Side-chain changes in a nanobody directed at an L,D-TPase catalytic domain

The target is an L,D-TPase catalytic domain-containing protein from Lactiplantibacillus.

Target sequence: MKNYRNTAWTATQKTYITKNGKRCLYYWVHNGANGASGWIWHGFLKPIKNSQAAMVSQLNVARNARQIVTVVQSGKSTATLRLWEKNRGLSWRNTLTASSRIGGSGIGYSREGSSRTPIGTYHLSFAFGKAAHVRTNGIGYRQIQKNSYWIEDLKDRQYNTWQNRKWANNKNEHLIDYTKAAPRNQYQLAVVMDNHGQNNGSGFFIHVRNQWATQGCVSISLGSMQKLVSKLSTRAYVTNVQYATQLCKLLSY

Starting nanobody, numbered sequentially along the chain: EVQLVESGGGLVQTGGSLRLSCTASGSNTSLRWEGWYRQVPGTQYELVAGILDGVITYYEDSVKGRFTISRDNAKNTLYLQMNSLKPEDTGMYYCAGSGRSSHPLSWGQGTQVTVSS

Predicted structure:
């Protein structure tokens, strides 16, 4: 590790190695500029930034984003969701913090049926819900109709899109079914995490929670959903990570 | 609306087996995703096993190799075969069904599983 002092790393995996009855945390790290990779003990690494606001500023999308939602896994199927807003030319401010339920398999690489919340950064493309109108900061909004579906049949050419159809088979999500009274109110208000062009599953939303783990969506209280959507513009993103240091690069020393 | 009823819980010794059943009735009983959740005392409701389109299965790491989810379409019944049971498997087990990408649409009332030392 001495040959890489003051080298910036991206951590993509972690493991624990037991030594003398103690669990020691190691990260798998990668440097994109020199191509070096390896397991390193966490004690030789520090975040380039030491706050989540500063870590958010290092995301690739941060230059063009007005809002960034961070979802940091906290338990097997739980996370903390935070909304970060940028004033023009200013630092990022945390304007919402919410307890979240996530996929039953946590955050990771997803596919159809994995019950995993997709790791990575996604554009928040539009909001949708039961009400005819909702307050936003410029993000598009769609009211759910009785013929509104999210297409989740892998063999459908409109896979992973919103479609209004007279009929759809049972492999597709009939959105109005989740606009009922609790505990079937998940789509009273929701936002699409746009994962098009990725082979990692379908129908990833931020939506209203109950006490159950999701099948991959991110879920928060109705009050938090209303606050979140009221702040979203067309330049809003979500980043889902297993631990906070995935939000920034690490400096070896 | 789908109604789900669990059965097959009970008291069993460590190393024993149980089979949980979940029968769906009512209108619109063709659920795409079905699964078993449990609440171990002091925890959240966690997914134990799931099955999508009758084919794609998921298992929580702590039960993989010991538990098997399956479906009998003729009886409209979901099963969870639980082998090599451990005291930490003790909890209330719920069957659930849903569309994709959201929380379960329907839940059962639960069946208690207790594994003695």
């Amino acid at each position: 590790m001495k040959n890489y002092r003051n080298t910036a790393w991206t951590a993509t995996q972690k493991t624990y190695i037991t030594k003398n009855g103690k669990r020691c945390l190691y990260y798998w790290v990668h440097n994109g500029a020199n191509g070096a990779s390896g397991w390193i003990w966490h004690g030789f690494l520090k975040p380039i930034k030491n706050s989540q606001a500063a870590m958010v500023s290092q995301l690739n999308v941060a230059r063009n984003a007005r809002q960034i939602v961070t979802v940091v896994q906290s338990g097997k199927s739980t996370a903390t969701l935070r909304l970060w807003e940028k004033n023009r030319g200013l630092s990022w401010r945390n304007t919402l913090t919410a307890s979240s339920r996530i996929g039953g398999s946590g955050i990771g690489y997803s596919r159809e049926g994995s019950s995993r919340t997709p790791i990575g950064t996604y554009h928040l493309s539009f909001a949708f819900g039961k009400a005819a109108h909702v307050r936003t900061n410029g993000i598009g909004y769609r009211q759910i109709q009785k013929n509104s579906y999210w297409i989740e049949d892998l063999k459908d050419r409109q896979y992973n899109t919103w479609q209004n159809r007279k009929w759809a088979n049972n492999k597709n999500e009939h959105l109005i079914d989740y606009t009922k009274a609790a505990p079937r109110n998940q789509y009273q208000l929701a936002v699409v995490m746009d994962n098009h062009g990725q082979n990692n599953g379908s129908g990833f939303f931020i939506h209203v929670r109950n006490q159950w783990a999701t099948q991959g969506c991110v879920s928060i209280s109705l009050g938090s959903m209303q606050k979140l959507v009221s702040k979203l513009s067309t330049r809003a993103y979500v980043t889902n990570v297993q631990y906070a240091t995935q939000l920034c690069k690490l400096l070896s020393y | 609306e789908v109604q789900l009823v669990e059965s097959g819980g009970g008291l069993v010794q460590t190393g024993g087996s149980l089979r949980l059943s979940c029968t769906a009735s009512g209108s619109n009983t063709s659920l795409r995703w079905e699964g078993w959740y449990r609440q171990v005392p002091g925890t959240q409701y966690e997914l134990v096993a799931g099955i999508l389109d009758g084919v794609i299965t998921y298992y929580e790491d702590s039960v993989k190799g010991r538990f098997t989810i399956s479906r009998d379409n003729a009886k409209n019944t979901l099963y969870l075969q639980m082998n090599s049971l451990k005291p930490e498997d003790t909890g209330m087990y719920y069957c659930a069904g849903s569309g994709r990408s959201s929380h379960p649409l329907s839940w059962g009332q639960g069946t208690q599983v207790t594994v003695s030392s």

None of these binders has been made or assayed; all structures and outcomes are computed.

Step 1. For W33R in CDR1 with L52F in CDR2, predicted binding is lower than for the starting design, which serves as the reference. The binder's W33 originally rests against target Q215, and its L52 against target E112. Neither replacement can be placed reliably. Exchanging an aromatic face for a flexible charge may be costly, but the two effects cannot be separated.

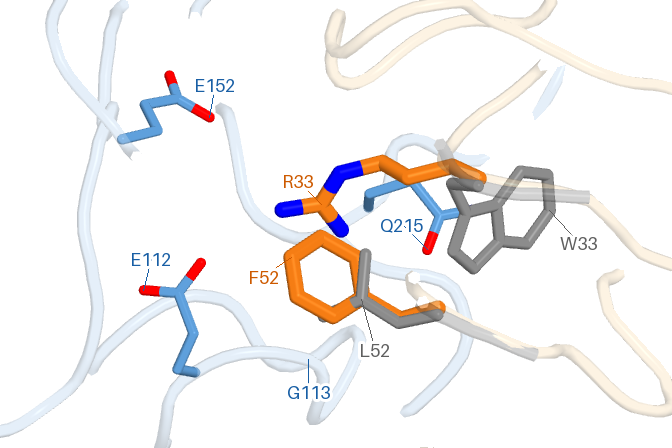
W33R and L52F beside target E112, G113, E152 and Q215, with old side chains gray, new ones orange and target residues blue. These views use one predicted model apiece and draw its polar contacts as dashes; the text goes by what most predictions agree on, which may be fewer bonds.

Step 2. Owing to L52I alone, the modelled complex weakens. Leucine lies against target E112, whereas the position of isoleucine is uncertain. The two are equal in size, with isoleucine branching closer to the backbone, which suggests that this site is sensitive to shape.

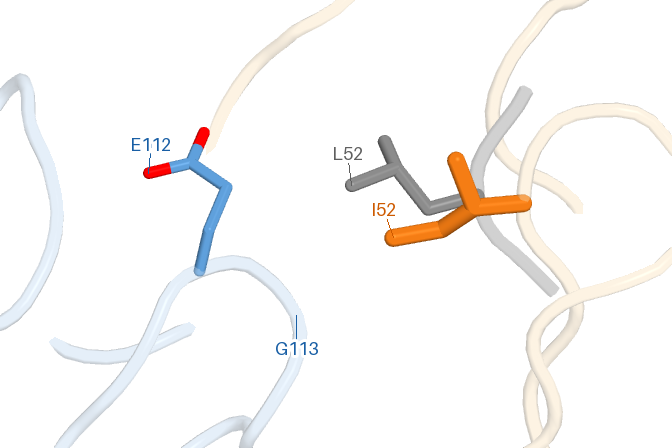
L52I beside target E112 and G113.

Step 3. Carrying S30D and R32K in CDR1 and S101R in CDR3, the binder is predicted to bind less well than the reference. Beforehand, its S30 hydrogen-bonds to target N170, while R32 forms a salt bridge and S101 a hydrogen bond with target E152. The new contacts are unresolved, but disturbance of this polar network is a plausible cause.

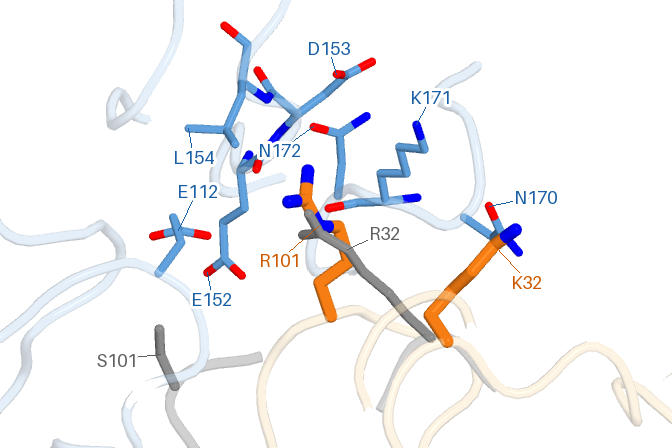
S101R and R32K, overlaid on the reference pose, near target E112, E152 and K171.

Step 4. The binder is changed by L52F together with S101F and P104R in CDR3, and a large predicted impairment follows. Its P104 only grazes target Q186 in the reference, and the variant has no dependable placement. Phenylalanine cannot reproduce the serine's hydrogen bond to target E152, although any of the changes may contribute.

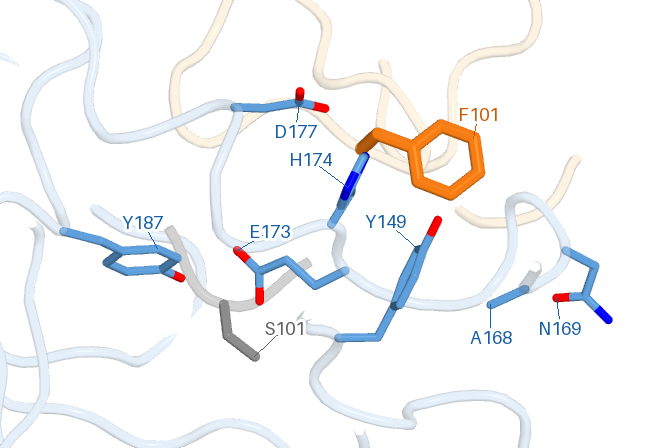
S101F, overlaid on the reference pose, near target E173, H174 and D177.

Step 5. The CDR3 mutant S102Y is classed, by prediction, as strongly affinity-reducing. The binder's S102 hydrogen-bonds through its backbone to target Q215. Tyrosine could in principle keep that bond, so its rigid ring may instead displace the loop, though no reliable geometry confirms this.

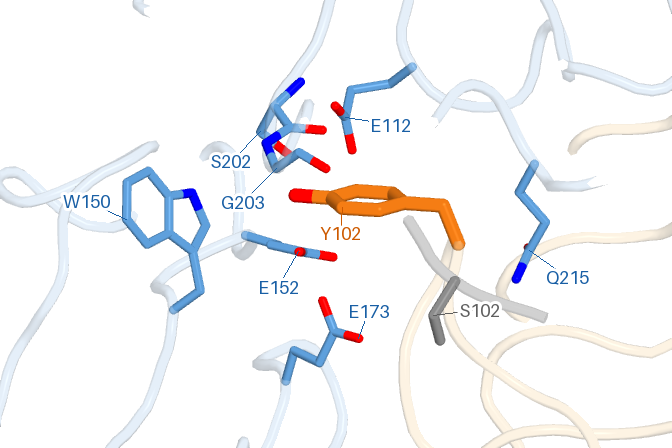
S102Y, overlaid on the reference pose, near target E152, E173 and Q215.

Step 6. If R100Y and S102K are introduced into CDR3, binding is expected to improve, and this variant becomes the reference. Position 100 gives up a salt bridge with target E152 to lie against target N172 and E173. In place of the serine's bond to target Q215, K102 extends along target E152 and E173 and hydrogen-bonds to the backbone of target S202. A long, positive side chain plausibly suits this acidic site, but neither change is isolated. The gain comes despite losses elsewhere, including the salt bridge from binder R32 to target E152.

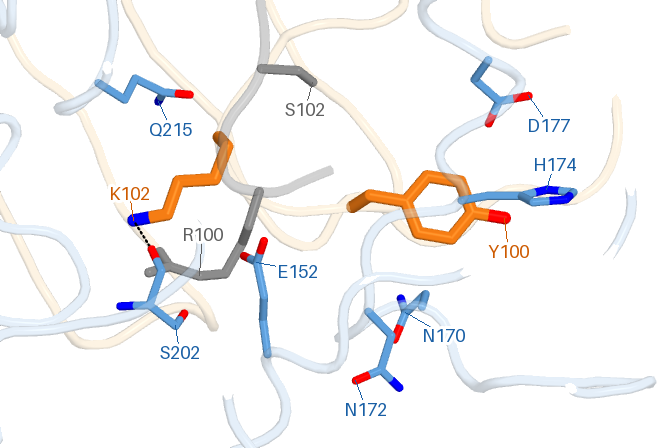
R100Y and S102K near target E152, N172 and S202, with the old binder overlaid on the new pose.

Step 7. For W33L with the reversion K102S, computed binding is much lower than for the new reference. The resulting arrangement is uncertain. Serine lacks the charge and reach that lysine brings to target E152, E173 and S202, and leucine offers target Q215 less surface than tryptophan, so either loss could matter.

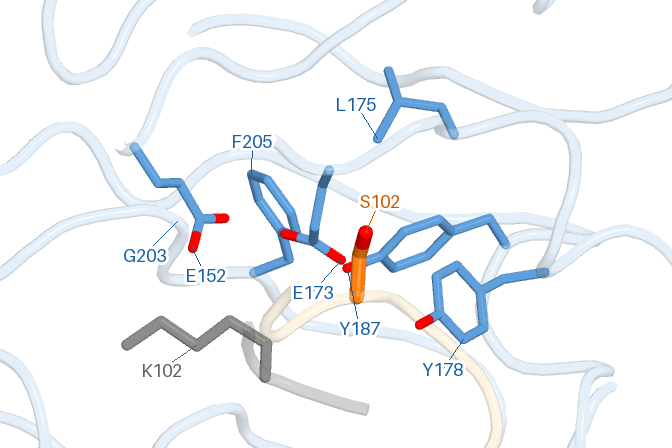
K102S, overlaid on the reference pose, near target E152, E173 and G203.

Step 8. Owing to Y100W, the complex is predicted to weaken sharply. Tyrosine sits against target N172 and E173, while tryptophan finds no well-defined position. Aromatic character is evidently insufficient, and the larger ring system may be hard to accommodate.

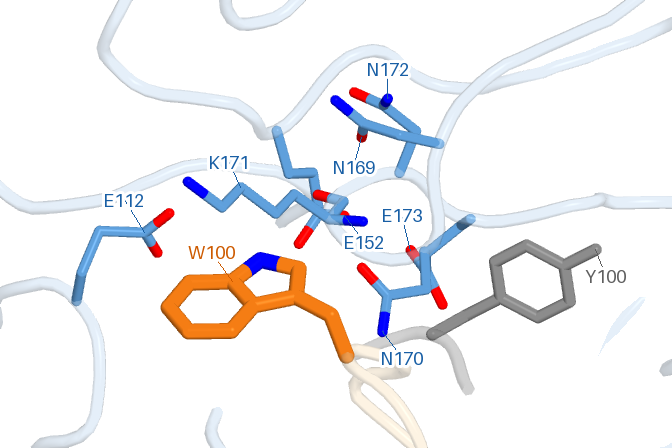
Y100W among target E152, N172 and E173.

Step 9. Carrying G99T and S101L in CDR3, the binder is greatly impaired in modelled binding. Its G99 previously just brushes target N170 and K171, and the new contacts cannot be assigned. Leucine removes the hydroxyl that bonds to target E152, a reasonable explanation, although threonine may also alter the loop.

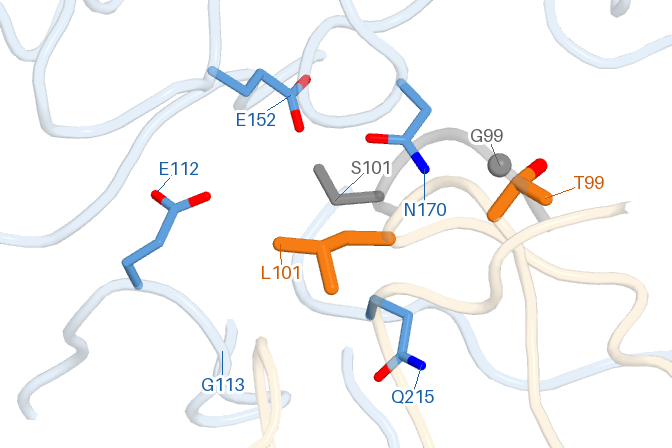
S101L and G99T near target E112, E152 and N170.

Step 10. The binder is changed by S101D alone, and what follows is a severe loss of predicted binding. Aspartate is not reliably located, but it would put a negative charge where serine hydrogen-bonds to target E152. Since arginine, phenylalanine and leucine also appear in poorer variants, a small neutral hydroxyl seems preferred here.

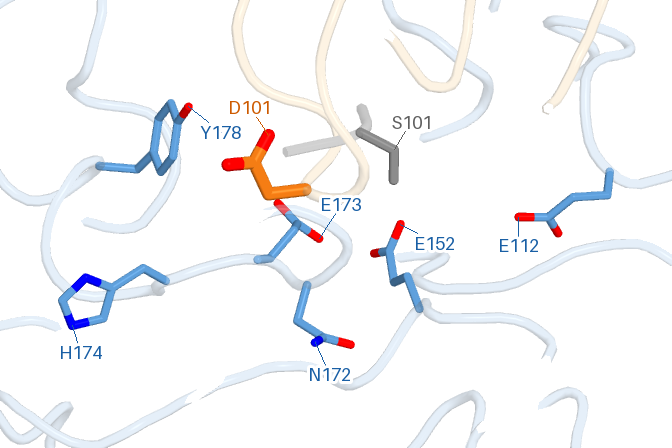
S101D near target E112, E152 and E173.

Step 11. The mutant combining R32F, Y100R and, in CDR3, L105V is computed to be strongly affinity-reducing. In the reference, binder R32 bonds to the backbone of target K171, Y100 meets target N172 and E173, and L105 leans on target D177 and Y178. Phenylalanine cannot donate that bond and valine has less reach, but without a trustworthy structure the cause stays open.

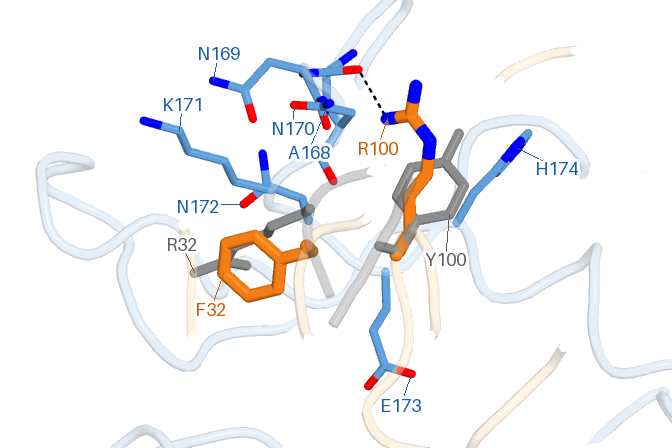
Y100R and R32F near target K171, N172 and E173.

Step 12. If D53Y in CDR2 is introduced with G99A and K102R, the predicted verdict is marked impairment. The binder's D53 has no persistent target partner beforehand, and its G99 has only marginal ones. Suspicion therefore falls on arginine, whose broad head may not fit where lysine reaches target S202, although the variant's contacts are undetermined.

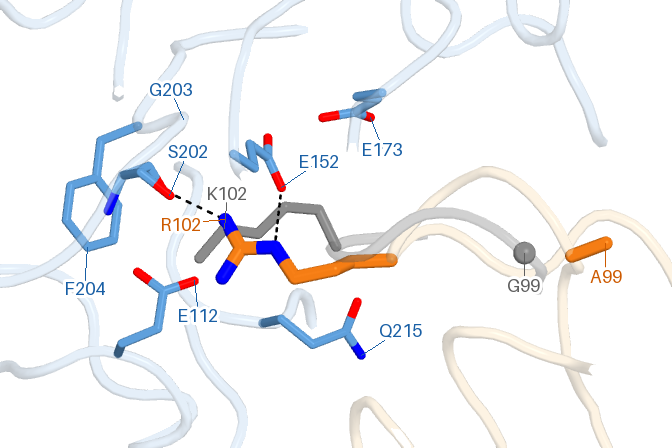
K102R and G99A near target E152, E173 and S202.

Step 13. For G99Y, predicted binding is higher, and the change joins R100Y and S102K in the reference. The tyrosine only skims target N170, so its own contacts do not explain the gain. Elsewhere, binder Y37 acquires a hydrogen bond to the backbone of target A213 and binder Y100 one to target D177, while binder S30 loses its backbone bond to target N170. The benefit may be indirect, through a shift in how the nanobody sits.

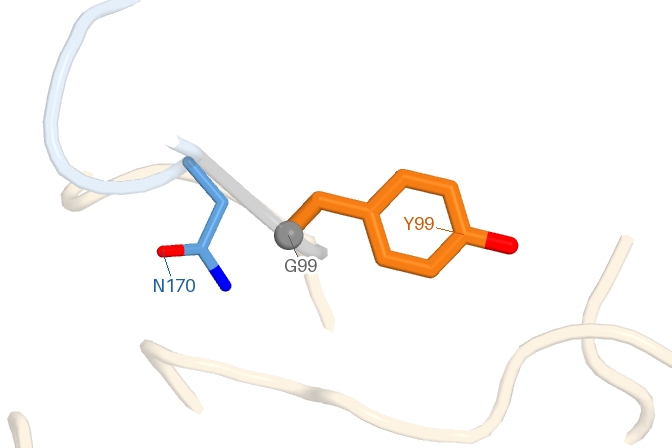
G99Y beside target N170.

Step 14. Owing to Y100K and H103R in CDR3, the modelled complex weakens greatly. The binder's H103 nestles among target Y178, Q186, Y187 and H207, hydrogen-bonding to Y187, while its Y100 covers target N172 to H174, D177 and Y178. Neither new residue settles clearly. A compact ring probably fits the largely aromatic pocket better than arginine, though the lysine may share responsibility.

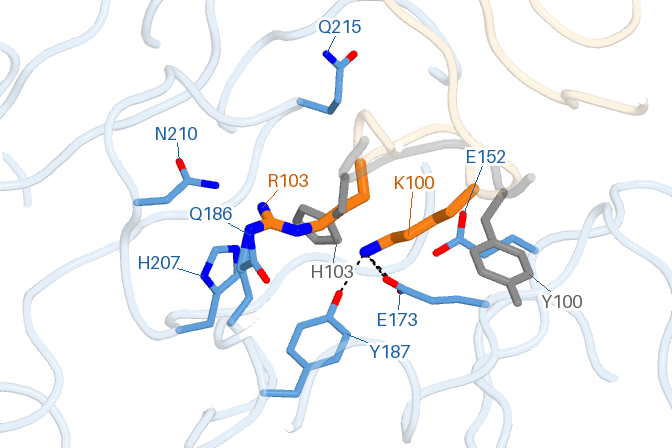
H103R and Y100K near target E173, Q186, Y187 and H207.

Step 15. Carrying Y59F in CDR2 and Y100W, the binder is expected to bind far less well than the reference. Position 59 makes no lasting target contact in either form. W100 still meets target N172, E173 and Y178, but leaves H174 and D177 and hydrogen-bonds to Y178 instead. Binder Y37 also loses its bond to target A213. Together with step 8, this points to tryptophan as the likelier cause.

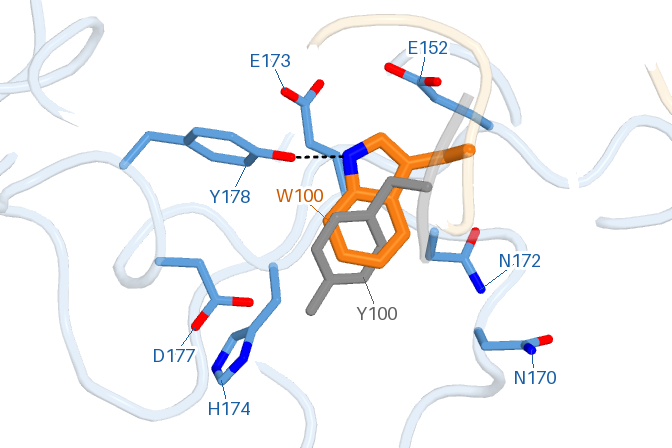
Y100W among target N172, E173, D177 and Y178.

Step 16. The binder is changed by Y58S in CDR2, Y100G and L105F. What follows is a large predicted enhancement, and all are kept. Position 58 trades contacts with target G104, S105 and S115 for one with S114. G100 retains only glancing contacts, while F105 lies against target D177 rather than Y178 and preserves the packing and backbone bond with target R184. Binder R32 and Y45 gain hydrogen bonds to the backbones of target E152 and Q211, respectively, and binder L47 again meets target G104. Removing the two tyrosines may permit closer seating, but no single change can be credited.

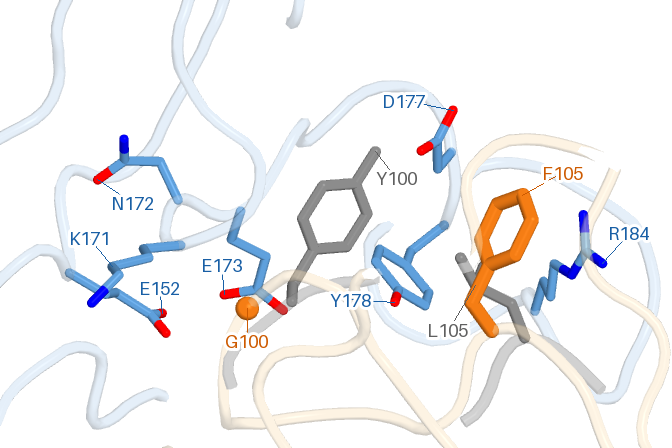
Y100G and L105F near target E173, D177, Y178 and R184.

The best design is that of step 16, predicted to bind far better than the start and modelled with a confident interface. Its net changes are Y58S, G99Y, R100G, S102K and L105F.

Final sequence: EVQLVESGGGLVQTGGSLRLSCTASGSNTSLRWEGWYRQVPGTQYELVAGILDGVITSYEDSVKGRFTISRDNAKNTLYLQMNSLKPEDTGMYYCAGSYGSKHPFSWGQGTQVTVSS

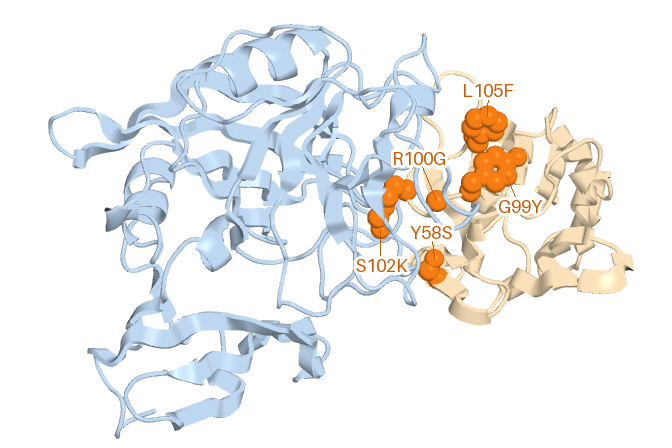
The final complex, with the target pale blue, the binder pale orange and side chains that differ from the start as orange spheres.

The predictions favor a CDR3 that meets the target's acidic residues with a small hydroxyl and a slender positive side chain. In the final model, binder S101 hydrogen-bonds to target E112 and E152, while K102 forms a salt bridge with target E112 and reaches the backbone of target S202. Binder H103 fills the pocket lined by target Y178, Y187 and H207, and F105 lies against target D177 and R184. Tyrosine is favored over glycine at binder position 99, whereas small residues at 58 and 100 are supported only in combination with F105.

Outside CDR3, the favored binder keeps R32 for target backbone bonds, W33 against target Q215 and L52 against target E112. Its framework, never varied, supplies Y37, Y45, Y94 and W107 around target W212, and E1, E46 and E60 opposite target R184, R101 and K76. Single changes in the binder argue against isoleucine at 52, tryptophan at 100, aspartate at 101 and tyrosine at 102. Combined changes suggest, less firmly, avoiding bulk at 101 and leaving R32, W33, K102 and H103 in place.